# A nanobody on a DUF4279 domain: reading the interface one substitution at a time

The target is a DUF4279 domain-containing protein from the Terrabacteria group.

Target sequence: MENNIEISFYMETSQVVDMNYIADALDINNAVFCSKGELCTSKNKKIKYISEVSYYSFGIKRKVNTSNKIDNFFHIIKTKRKLLKNIFNKFSFTKEIIIYTWENDEEDTRLNLNTEQIKLISDIDINLSIIHYN

Starting nanobody: QVQLQESGGGLVQAGGSLRLSCAASGNPFYFYRMGWYRQAPGKEREFVAAIFWNGSTRYADSVKGRFTISRDNAKNTVYLQMNSLKPEDTAVYYCASGYGEYWGQGTQVTVSS

Predicted starting complex, target first:
């Protein structure tokens, strides 16, 4: 049902922030993060680079074939709501949720957000973007 | 999986210009942010420029006003226009997706004095 949807969260700031501390506190699986000015290692641990920003990102990819990606993603956000609000109050992050959709010849792609999810987006004051790919 | 392929590097005299290209293929989940990094011998890879899906850009201070990053979403290609090149711009230039989740093989840029 949601095979043609991916959803992600990211945040970044030009401030120096201890993103290891932030990531430990958030405790979200498969997040990627690095502090500004630190030597970071790529996912496969072969490539090292100096980060220009302090950043944190996580998401649910299209390959994860489940009918409830949106609900699972927002459940994670909900469980971290107070911590995210505290982080956003303390630091000047640019922050966004991105939903990716693809054309599917077999069925319409349906994107549903319930009222609780919409209120959560508003409460944590985060932008929502939808990117459609043909 | 994502594959990134750089091209357009070469030898150029100081003050000259080059345009790098990065052709991207694979899962677009990683294309929300695309960037260029560079690595001089004996140094770590460092940030040069980034562009987001919405067209916003970010530049290292050392290249502002000289380099321009752009993207062509129809071709899944990111470009780096490098003008007013200096010898200190000499490096291997790498394309990266996201915040360094995937990397290309790199293209050499050499700026002679």
């Amino acid at each position: 049902m949601e095979n043609n949807i991916e959803i992600s969260f990211y945040m970044e700031t030009s401030q120096v922030v201890d993103m290891n501390y932030i990531a430990d506190a958030l405790d979200i699986n498969n997040a990627v993060f690095c502090s500004k000015g630190e030597l970071c290692t790529s996912k496969n641990k072969k490539i090292k680079y100096i980060s220009e920003v302090s950043y944190y990102s996580f998401g649910i990819k299209r390959k994860v074939n489940t009918s409830n990606k949106i609900d699972n993603f927002f459940h994670i956000i909900k469980t971290k709501r107070k911590l995210l609000k505290n982080i956003f109050n303390k630091f000047s992050f640019t922050k966004e949720i991105i939903i990716y959709t693809w054309e599917n010849d077999e069925e319409d792609t349906r994107l549903n957000l319930n009222t609780e999810q919409i209120k959560l987006i508003s409460d944590i004051d985060i932008n929502l973007s939808i990117i459609h790919y043909n | 999986q994502v594959q990134l392929q750089e091209s357009g590097g070469g030898l150029v005299q100081a003050g000259g210009s080059l345009r790098l290209s990065c052709a991207a293929s694979g899962n677009p989940f990683y294309f929300y942010r695309m960037g260029w990094y560079r690595q001089a011998p004996g140094k770590e890879r460092e940030f040069v420029a980034a562009i987001f899906w919405n067209g916003s850009t970010r530049y290292a201070d050392s290249v502002k006003g000289r380099f321009t990053i752009s993207r062509d979403n129809a071709k899944n290609t990111v470009y780096l226009q490098m003008n007013s090149l200096k010898p200190e711009d000499t490096a291997v230039y790498y394309c990266a997706s996201g915040y360094g989740e995937y990397w290309g093989q790199g293209t050499q840029v050499t700026v002679s004095s």

Every structure and every effect on binding described here is computed; none has been measured.

## CDR1, CDR2 and CDR3 around the target's Y10 and E12

Q: Trial 1 makes two substitutions in the starting design, which serves as the first reference: Y32Q in CDR1 and R58K in CDR2 (residues are counted straight along the chain, not by an antibody scheme). Y32 packs against the target's Y10, while R58 forms a salt bridge with E12 and rests on V53. How does the pair fare?

A: The pair is expected to hurt binding by a wide margin, so the reference stays. Neither new side chain is placed reliably by the model. Glutamine lacks the ring that stacks well against a tyrosine, which may contribute, but the two changes cannot be separated here.

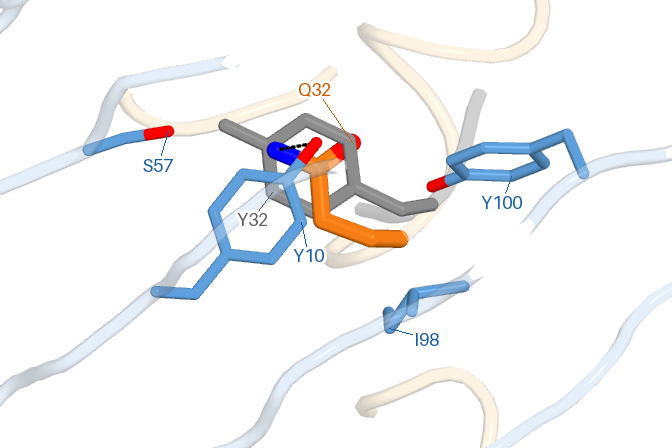
Close-up of Y32Q, with the old side chain gray, the new one orange and the target's Y10, S57, I98 and Y100 blue. Here and below, any dashes link polar atoms that lie close in one sampled model; the description keeps to bonds found in a majority of the models.

Q: Trial 2 turns to CDR3 with Y99I. Y99 hydrogen-bonds to the target's E12, packs against E12, V53 and Y55, and uses its backbone to hydrogen-bond to Y49 and Y55. Can isoleucine take over?

A: The substitution underperforms the reference in silico, which is kept. The position of I99 is uncertain, so its contacts can't be read. A likely reason is that isoleucine is greasy but has no polar group to offer E12.

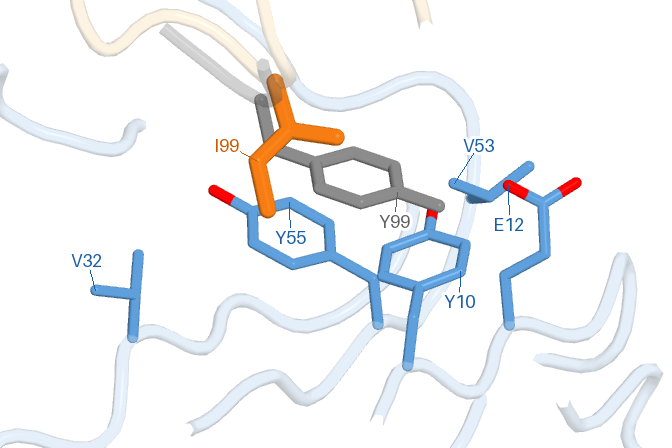
Close-up of Y99I beside the target's Y10, E12, V32, V53 and Y55.

Q: Trial 3 combines N27G in CDR1 with Y99N in CDR3. N27 hydrogen-bonds to the target's E6; Y99 has the contacts just described. What does the pair do?

A: The prediction barely moves, and the reference is retained. G27 makes no lasting contact with the target. N99 gives up E12 but hydrogen-bonds to Y10, packs on Y10 and Y55, and keeps its backbone hydrogen bonds to Y49 and Y55. Those retained and new contacts may offset what is lost, though the pair doesn't show how either change behaves alone.

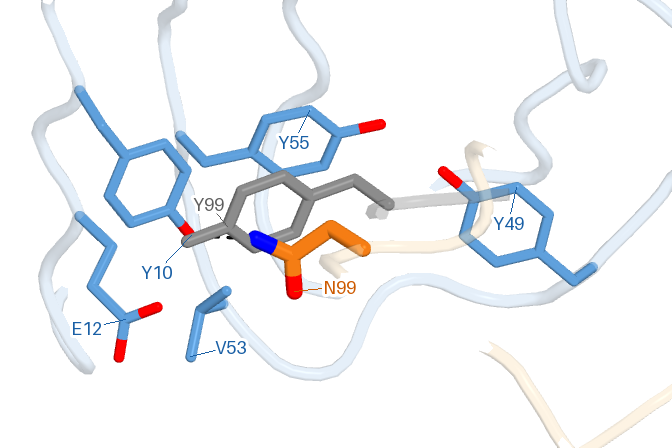
Close-up of Y99N beside the target's Y10, E12, Y49, V53 and Y55.

Q: Trial 4 is F52L in CDR2. F52 packs against the target's Y10. Does a smaller hydrophobic side chain serve as well?

A: The modelled interaction is essentially unchanged, so the reference remains. L52 leaves Y10 and only grazes E12. Elsewhere, the binder's F29 picks up Y100 while W53 loses S129. Such small gains and losses may simply cancel.

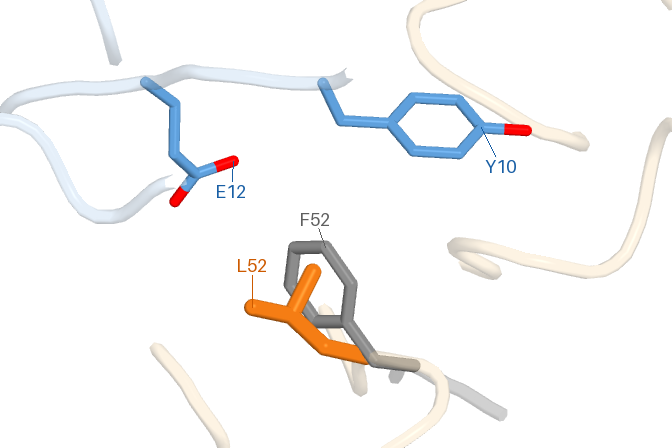
Close-up of F52L beside the target's Y10 and E12.

## CDR3 from V32 to V53

Q: Trial 5 is E101Q. E101, near the end of CDR3, packs on the target's V32. What follows when its negative charge is replaced by a neutral amide?

A: The modelled interface improves greatly, and the design carrying Q101 becomes the reference. Q101 still packs on V32, and now also on K43. It hydrogen-bonds to Y55, and its backbone pairs with that of K43. A neutral polar side chain probably sits more easily beside V32 while still hydrogen-bonding. The gain comes even though the binder's Y30 lets go of K61.

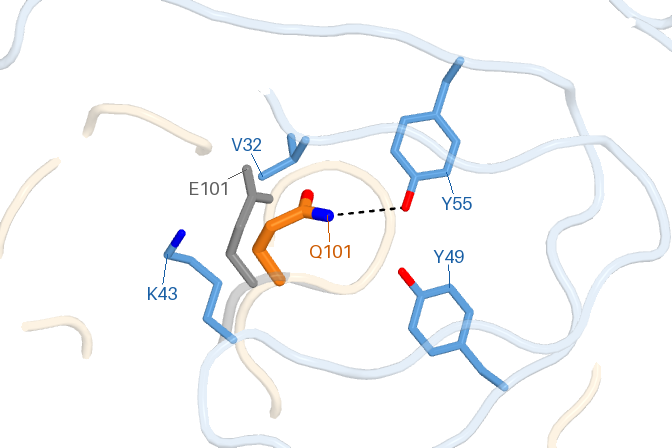
Close-up of E101Q beside the target's V32, K43, Y49 and Y55.

Q: Trial 6 makes Y99L in the new reference. Y99 hydrogen-bonds to the target's E12, packs on E12, V53 and Y55, and its backbone hydrogen-bonds to Y49. Is leucine a fair exchange?

A: Y99L is predicted to impair binding severely, and the Q101 design stays in place. The model gives no dependable position for L99. As with isoleucine, the missing polar group opposite E12 is a plausible cause.

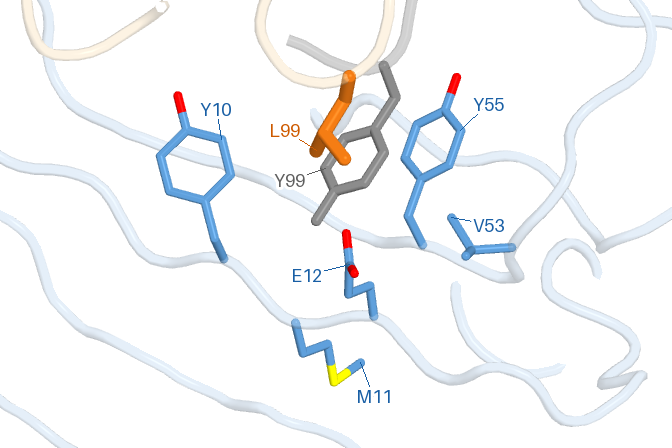
Close-up of Y99L beside the target's Y10, M11, E12, V53 and Y55.

Q: Trial 7 tries Y99M, with the same contacts at stake. Does a longer, more flexible hydrophobic side chain do the job?

A: The modelled interaction gets much weaker, leaving the reference as it was. M99 packs on the target's Y10 and Y55 but loses E12 and V53. The binder's Y37 also drops its hydrogen bond to E52. Hydrophobic reach alone seems not to replace a ring with a hydroxyl.

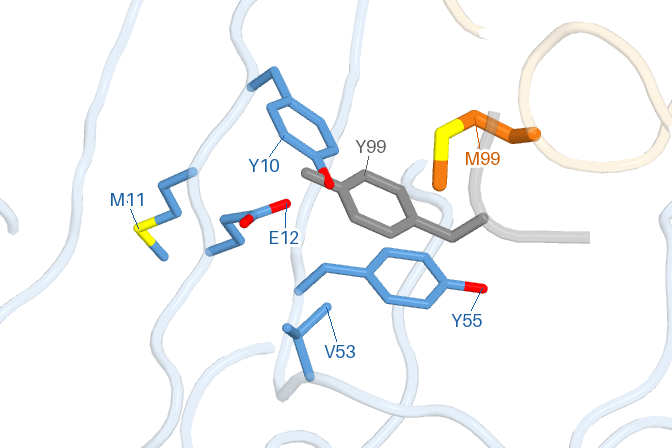
Close-up of Y99M beside the target's Y10, M11, E12, V53 and Y55.

## CDR1 from E6 to I98

Q: Trial 8 isolates Y32Q in the current reference. Here Y32 packs on the target's Y10 and I98 and hydrogen-bonds to S57. What does glutamine change?

A: Y32Q is expected to hurt binding, and it is not carried forward. Q32 still packs on Y10 and I98, but the hydrogen bond to S57 is gone. Losing that bond and the aromatic ring together probably accounts for the drop.

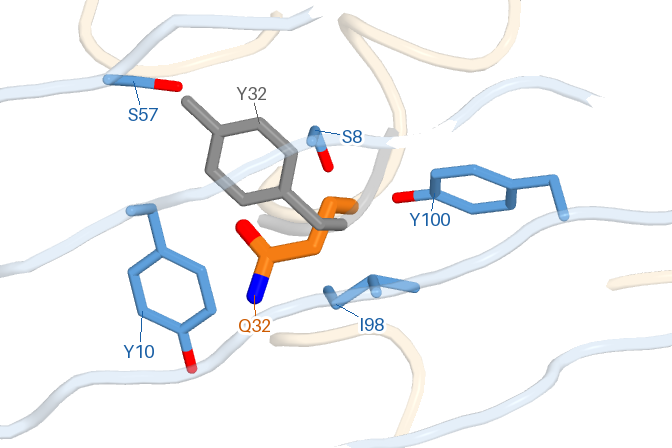
Close-up of Y32Q beside the target's S8, Y10, S57, I98 and Y100.

Q: Trial 9 is F29V. F29 packs on the target's E6, S8, F58, G59 and K61, and its backbone hydrogen-bonds to E6. How does a much smaller side chain compare?

A: F29V outperforms the reference in silico and replaces it, so V29 now joins Q101. V29 packs on E6, Y100 and W102. The compact hydrophobic side chain may suit these two aromatic residues better. The gain comes despite the loss of a salt bridge between the binder's R33 and E12.

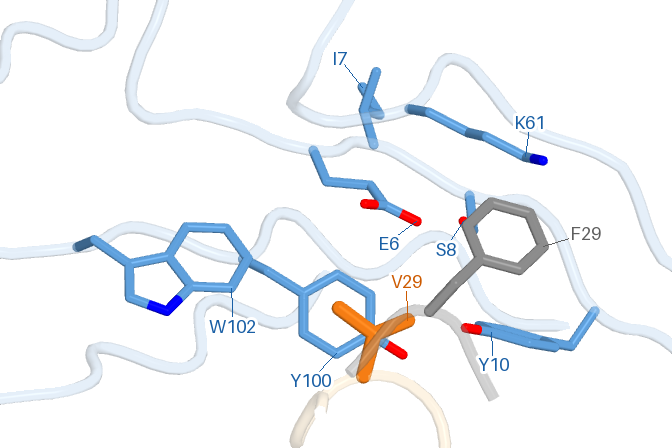
Close-up of F29V beside the target's E6, I7, S8, Y10, K61, Y100 and W102.

Q: Trial 10 pairs Y32V with Y99R. In this reference Y32 packs on the target's Y10, while Y99 hydrogen-bonds to E12, packs on E12, V53 and Y55, and reaches Y49 through its backbone. What becomes of the interface?

A: It deteriorates sharply in the model, and the reference holds. Neither V32 nor R99 has a trustworthy placement. Two aromatic rings disappear at once, a likely cost, but the pair doesn't reveal how the damage divides.

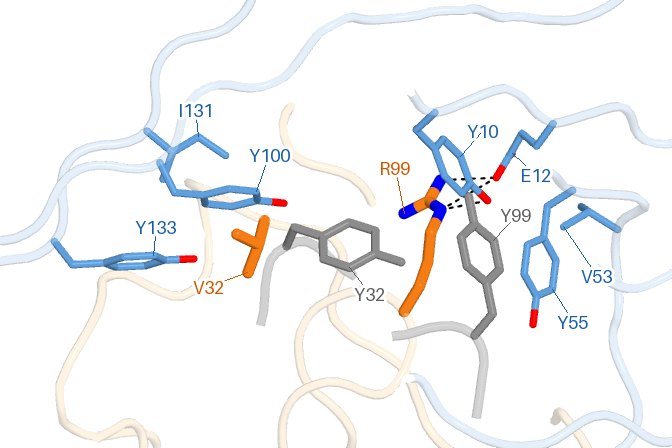
Close-up of Y32V and Y99R beside the target's Y10, E12, V53, Y55, Y100, I131 and Y133.

## CDR1 and CDR2 along the target's strands, with the start of CDR3

Q: Trial 11 combines P28L in CDR1 with W53Y in CDR2. P28 packs on the target's W102 and Y133 and hydrogen-bonds to Y133 through its backbone. W53 hydrogen-bonds to E96 and packs on E96, I98, S129 and I131. Does the pair matter?

A: No real change is predicted, so the reference stays. L28 keeps both kinds of contact with Y133 but leaves W102, and Y53 is reduced to packing on I131. The contacts suggest a loss that the prediction doesn't show, and they don't explain why.

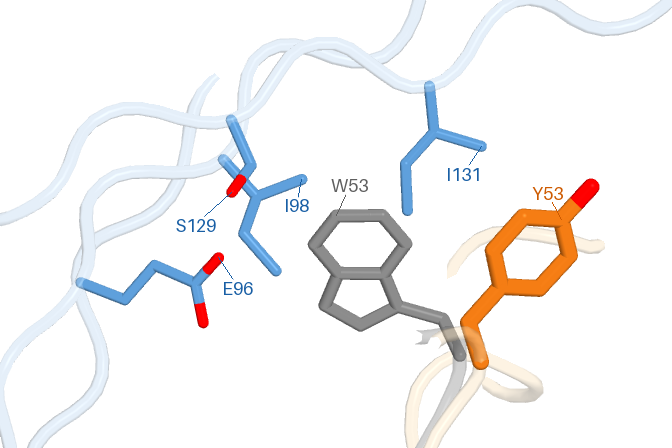
Close-up of W53Y beside the target's E96, I98, S129 and I131.

Q: Trial 12 joins Y30D in CDR1 to G98L in CDR3. Y30 only brushes the target's K43, and G98 has no lasting contact. What do an acid and a hydrophobic side chain bring?

A: The pair is predicted to improve binding, and the reference now carries D30 and L98 as well as V29 and Q101. D30 forms a salt bridge with K61, while L98 packs on Y10 and V32. Opposite charges in one place and hydrophobic contact in the other are reasonable explanations, but the two contributions remain unseparated.

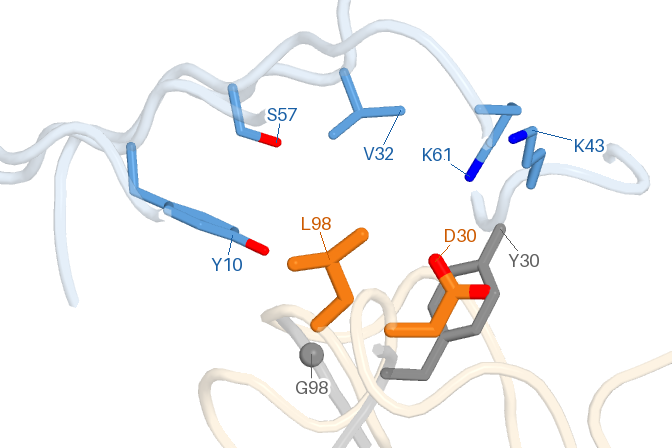
Close-up of Y30D and G98L beside the target's Y10, V32, K43, S57 and K61.

## The middle of CDR3

Q: Trial 13 tests Y99R by itself. Y99 hydrogen-bonds to the target's E12 and packs on E12, V53 and Y55. Might a positive charge pair with that acid?

A: The substitution is expected to hurt binding badly, and the reference is unchanged. R99 packs on Y10 instead, and it is the binder's R58 that forms a salt bridge with E12. The binder's W53 also loses E96 and I98. Arginine's charge apparently doesn't make up for the lost ring.

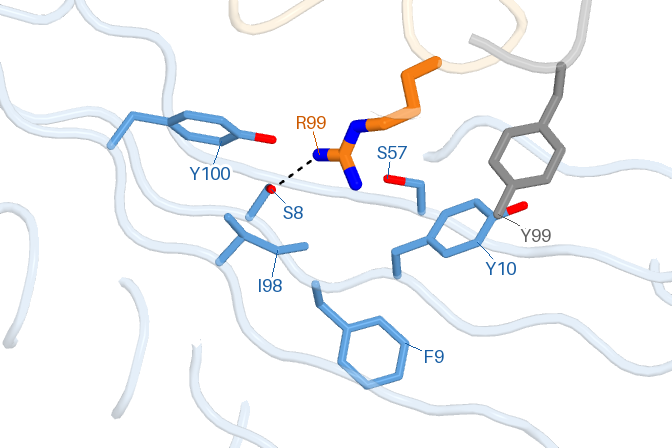
Close-up of Y99R, with the old binder laid onto the new pose, beside the target's S8, F9, Y10, S57, I98 and Y100.

Q: Trial 14 is Y99Q, with the same contacts at stake. Is a polar, uncharged side chain enough?

A: Y99Q strongly underperforms the reference, in silico, and is set aside. Q99 packs only on the target's Y55. R58 again bridges to E12, and W53 again loses E96 and I98. Polarity without an aromatic ring seems insufficient here.

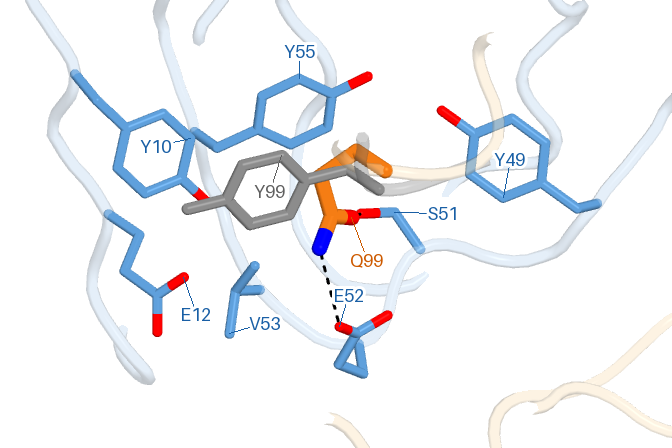
Close-up of Y99Q beside the target's Y10, E12, Y49, S51, E52, V53 and Y55.

Q: Trial 15 is G100I. G100 lightly touches the target's S42 and Y49. What does a bulky side chain do at this glycine?

A: The modelled interface deteriorates heavily, so G100 stays. I100 finds no lasting contact with the target, and the binder's D30 loses its salt bridge with K61. The added bulk may disturb a tight spot in the loop.

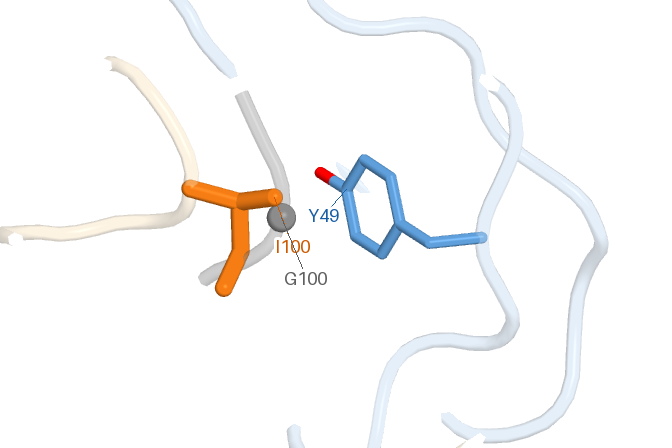
Close-up of G100I beside the target's Y49.

Q: Trial 16 pairs R33W in CDR1 with Y99V in CDR3. R33 forms salt bridges with the target's E12 and E52; Y99 has the contacts seen in trial 13. How does this more hydrophobic pair do?

A: Binding is predicted to be impaired, and the reference survives. W33 only skims Y10 and E12, while V99 packs on Y10, V53 and Y55. Neither new side chain can form a salt bridge or side-chain hydrogen bond with the acids, a probable cost shared in unknown proportions.

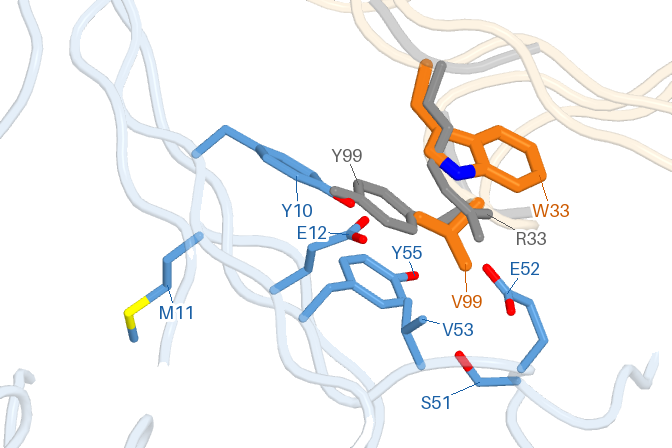
Close-up of R33W and Y99V beside the target's Y10, M11, E12, S51, E52, V53 and Y55.

## CDR1 and its partner in CDR3

Q: Trial 17 is Y32R. Y32 packs on the target's Y10, E96 and I98 and hydrogen-bonds to E96. Would a charged partner for E96 be preferable?

A: The modelled interaction becomes far weaker, and Y32 is kept. R32 does form a salt bridge with E96 and packs on Y10 and I98, but D30 loses its own bridge to K61. The new charge pair evidently doesn't repay the loss of the ring and the contacts around it.

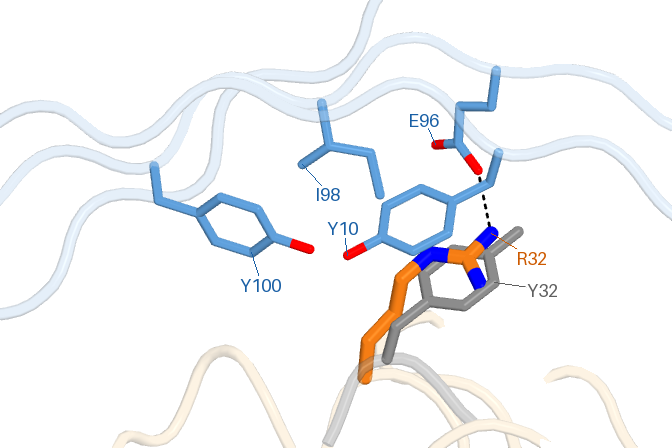
Close-up of Y32R beside the target's Y10, E96, I98 and Y100.

Q: Trial 18 combines P28F in CDR1 with Y99N in CDR3. P28 packs on the target's W102 and Y133, and Y99 still holds E12, V53 and Y55. What does this pair do?

A: It is predicted to impair binding severely, and the reference stands. The whole pose shifts. F28 scarcely meets W102, and N99 keeps only a backbone hydrogen bond to Y55. Losing the tyrosine's contact with E12 is a likely factor, though P28F may share the blame.

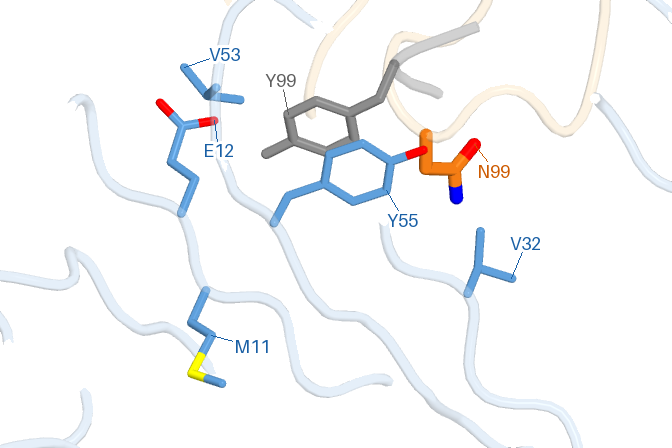
Close-up of Y99N beside the target's M11, E12, V32, V53 and Y55.

## The complete interface

The best design overall is the one from trial 12, carrying F29V, Y30D, G98L and E101Q. It is predicted to bind far better than the starting nanobody.

Final nanobody: QVQLQESGGGLVQAGGSLRLSCAASGNPVDFYRMGWYRQAPGKEREFVAAIFWNGSTRYADSVKGRFTISRDNAKNTVYLQMNSLKPEDTAVYYCASLYGQYWGQGTQVTVSS

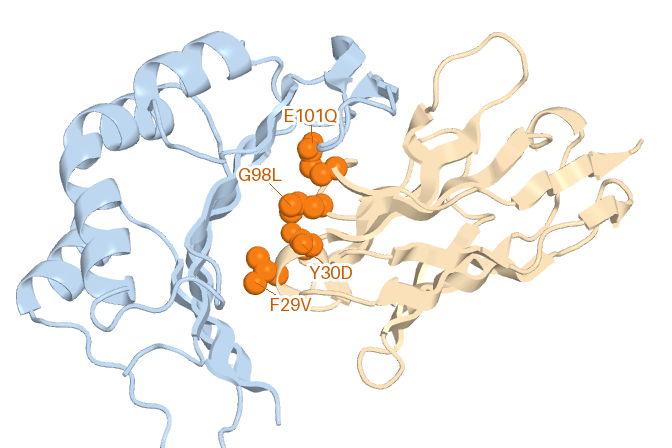
The whole final complex, target pale blue and binder pale orange, with the side chains that differ from the start as orange spheres.

## What this target wants from a binder

The predictions most consistently favor tyrosine at binder position 99, where a ring and a hydroxyl meet the target's E12, V53 and Y55. Isoleucine, leucine, methionine, glutamine and arginine all fare worse there on their own. Asparagine is neutral in one pair and harmful in another, so its effect depends on its surroundings. Position 32 also favors tyrosine, against Y10 and I98: glutamine and arginine each lose ground alone, even though arginine gains a salt bridge.

Two single changes stand out as favorable: a neutral, hydrogen-bonding glutamine at 101, near V32, K43 and Y55, and a compact valine at 29, near E6 and Y100. An acid at 30 facing K61 and a hydrophobic side chain at 98 against Y10 and V32 look favorable together, with their separate shares unknown.

R33 is well matched in charge to E12 and E52, but its replacement is tested only alongside a change at Y99. Position 52 tolerates leucine, while P28 and W53 tolerate leucine and tyrosine as a pair. The predictions advise against isoleucine at G100, and against giving up the tyrosines at 32 and 99 for charge or grease alone.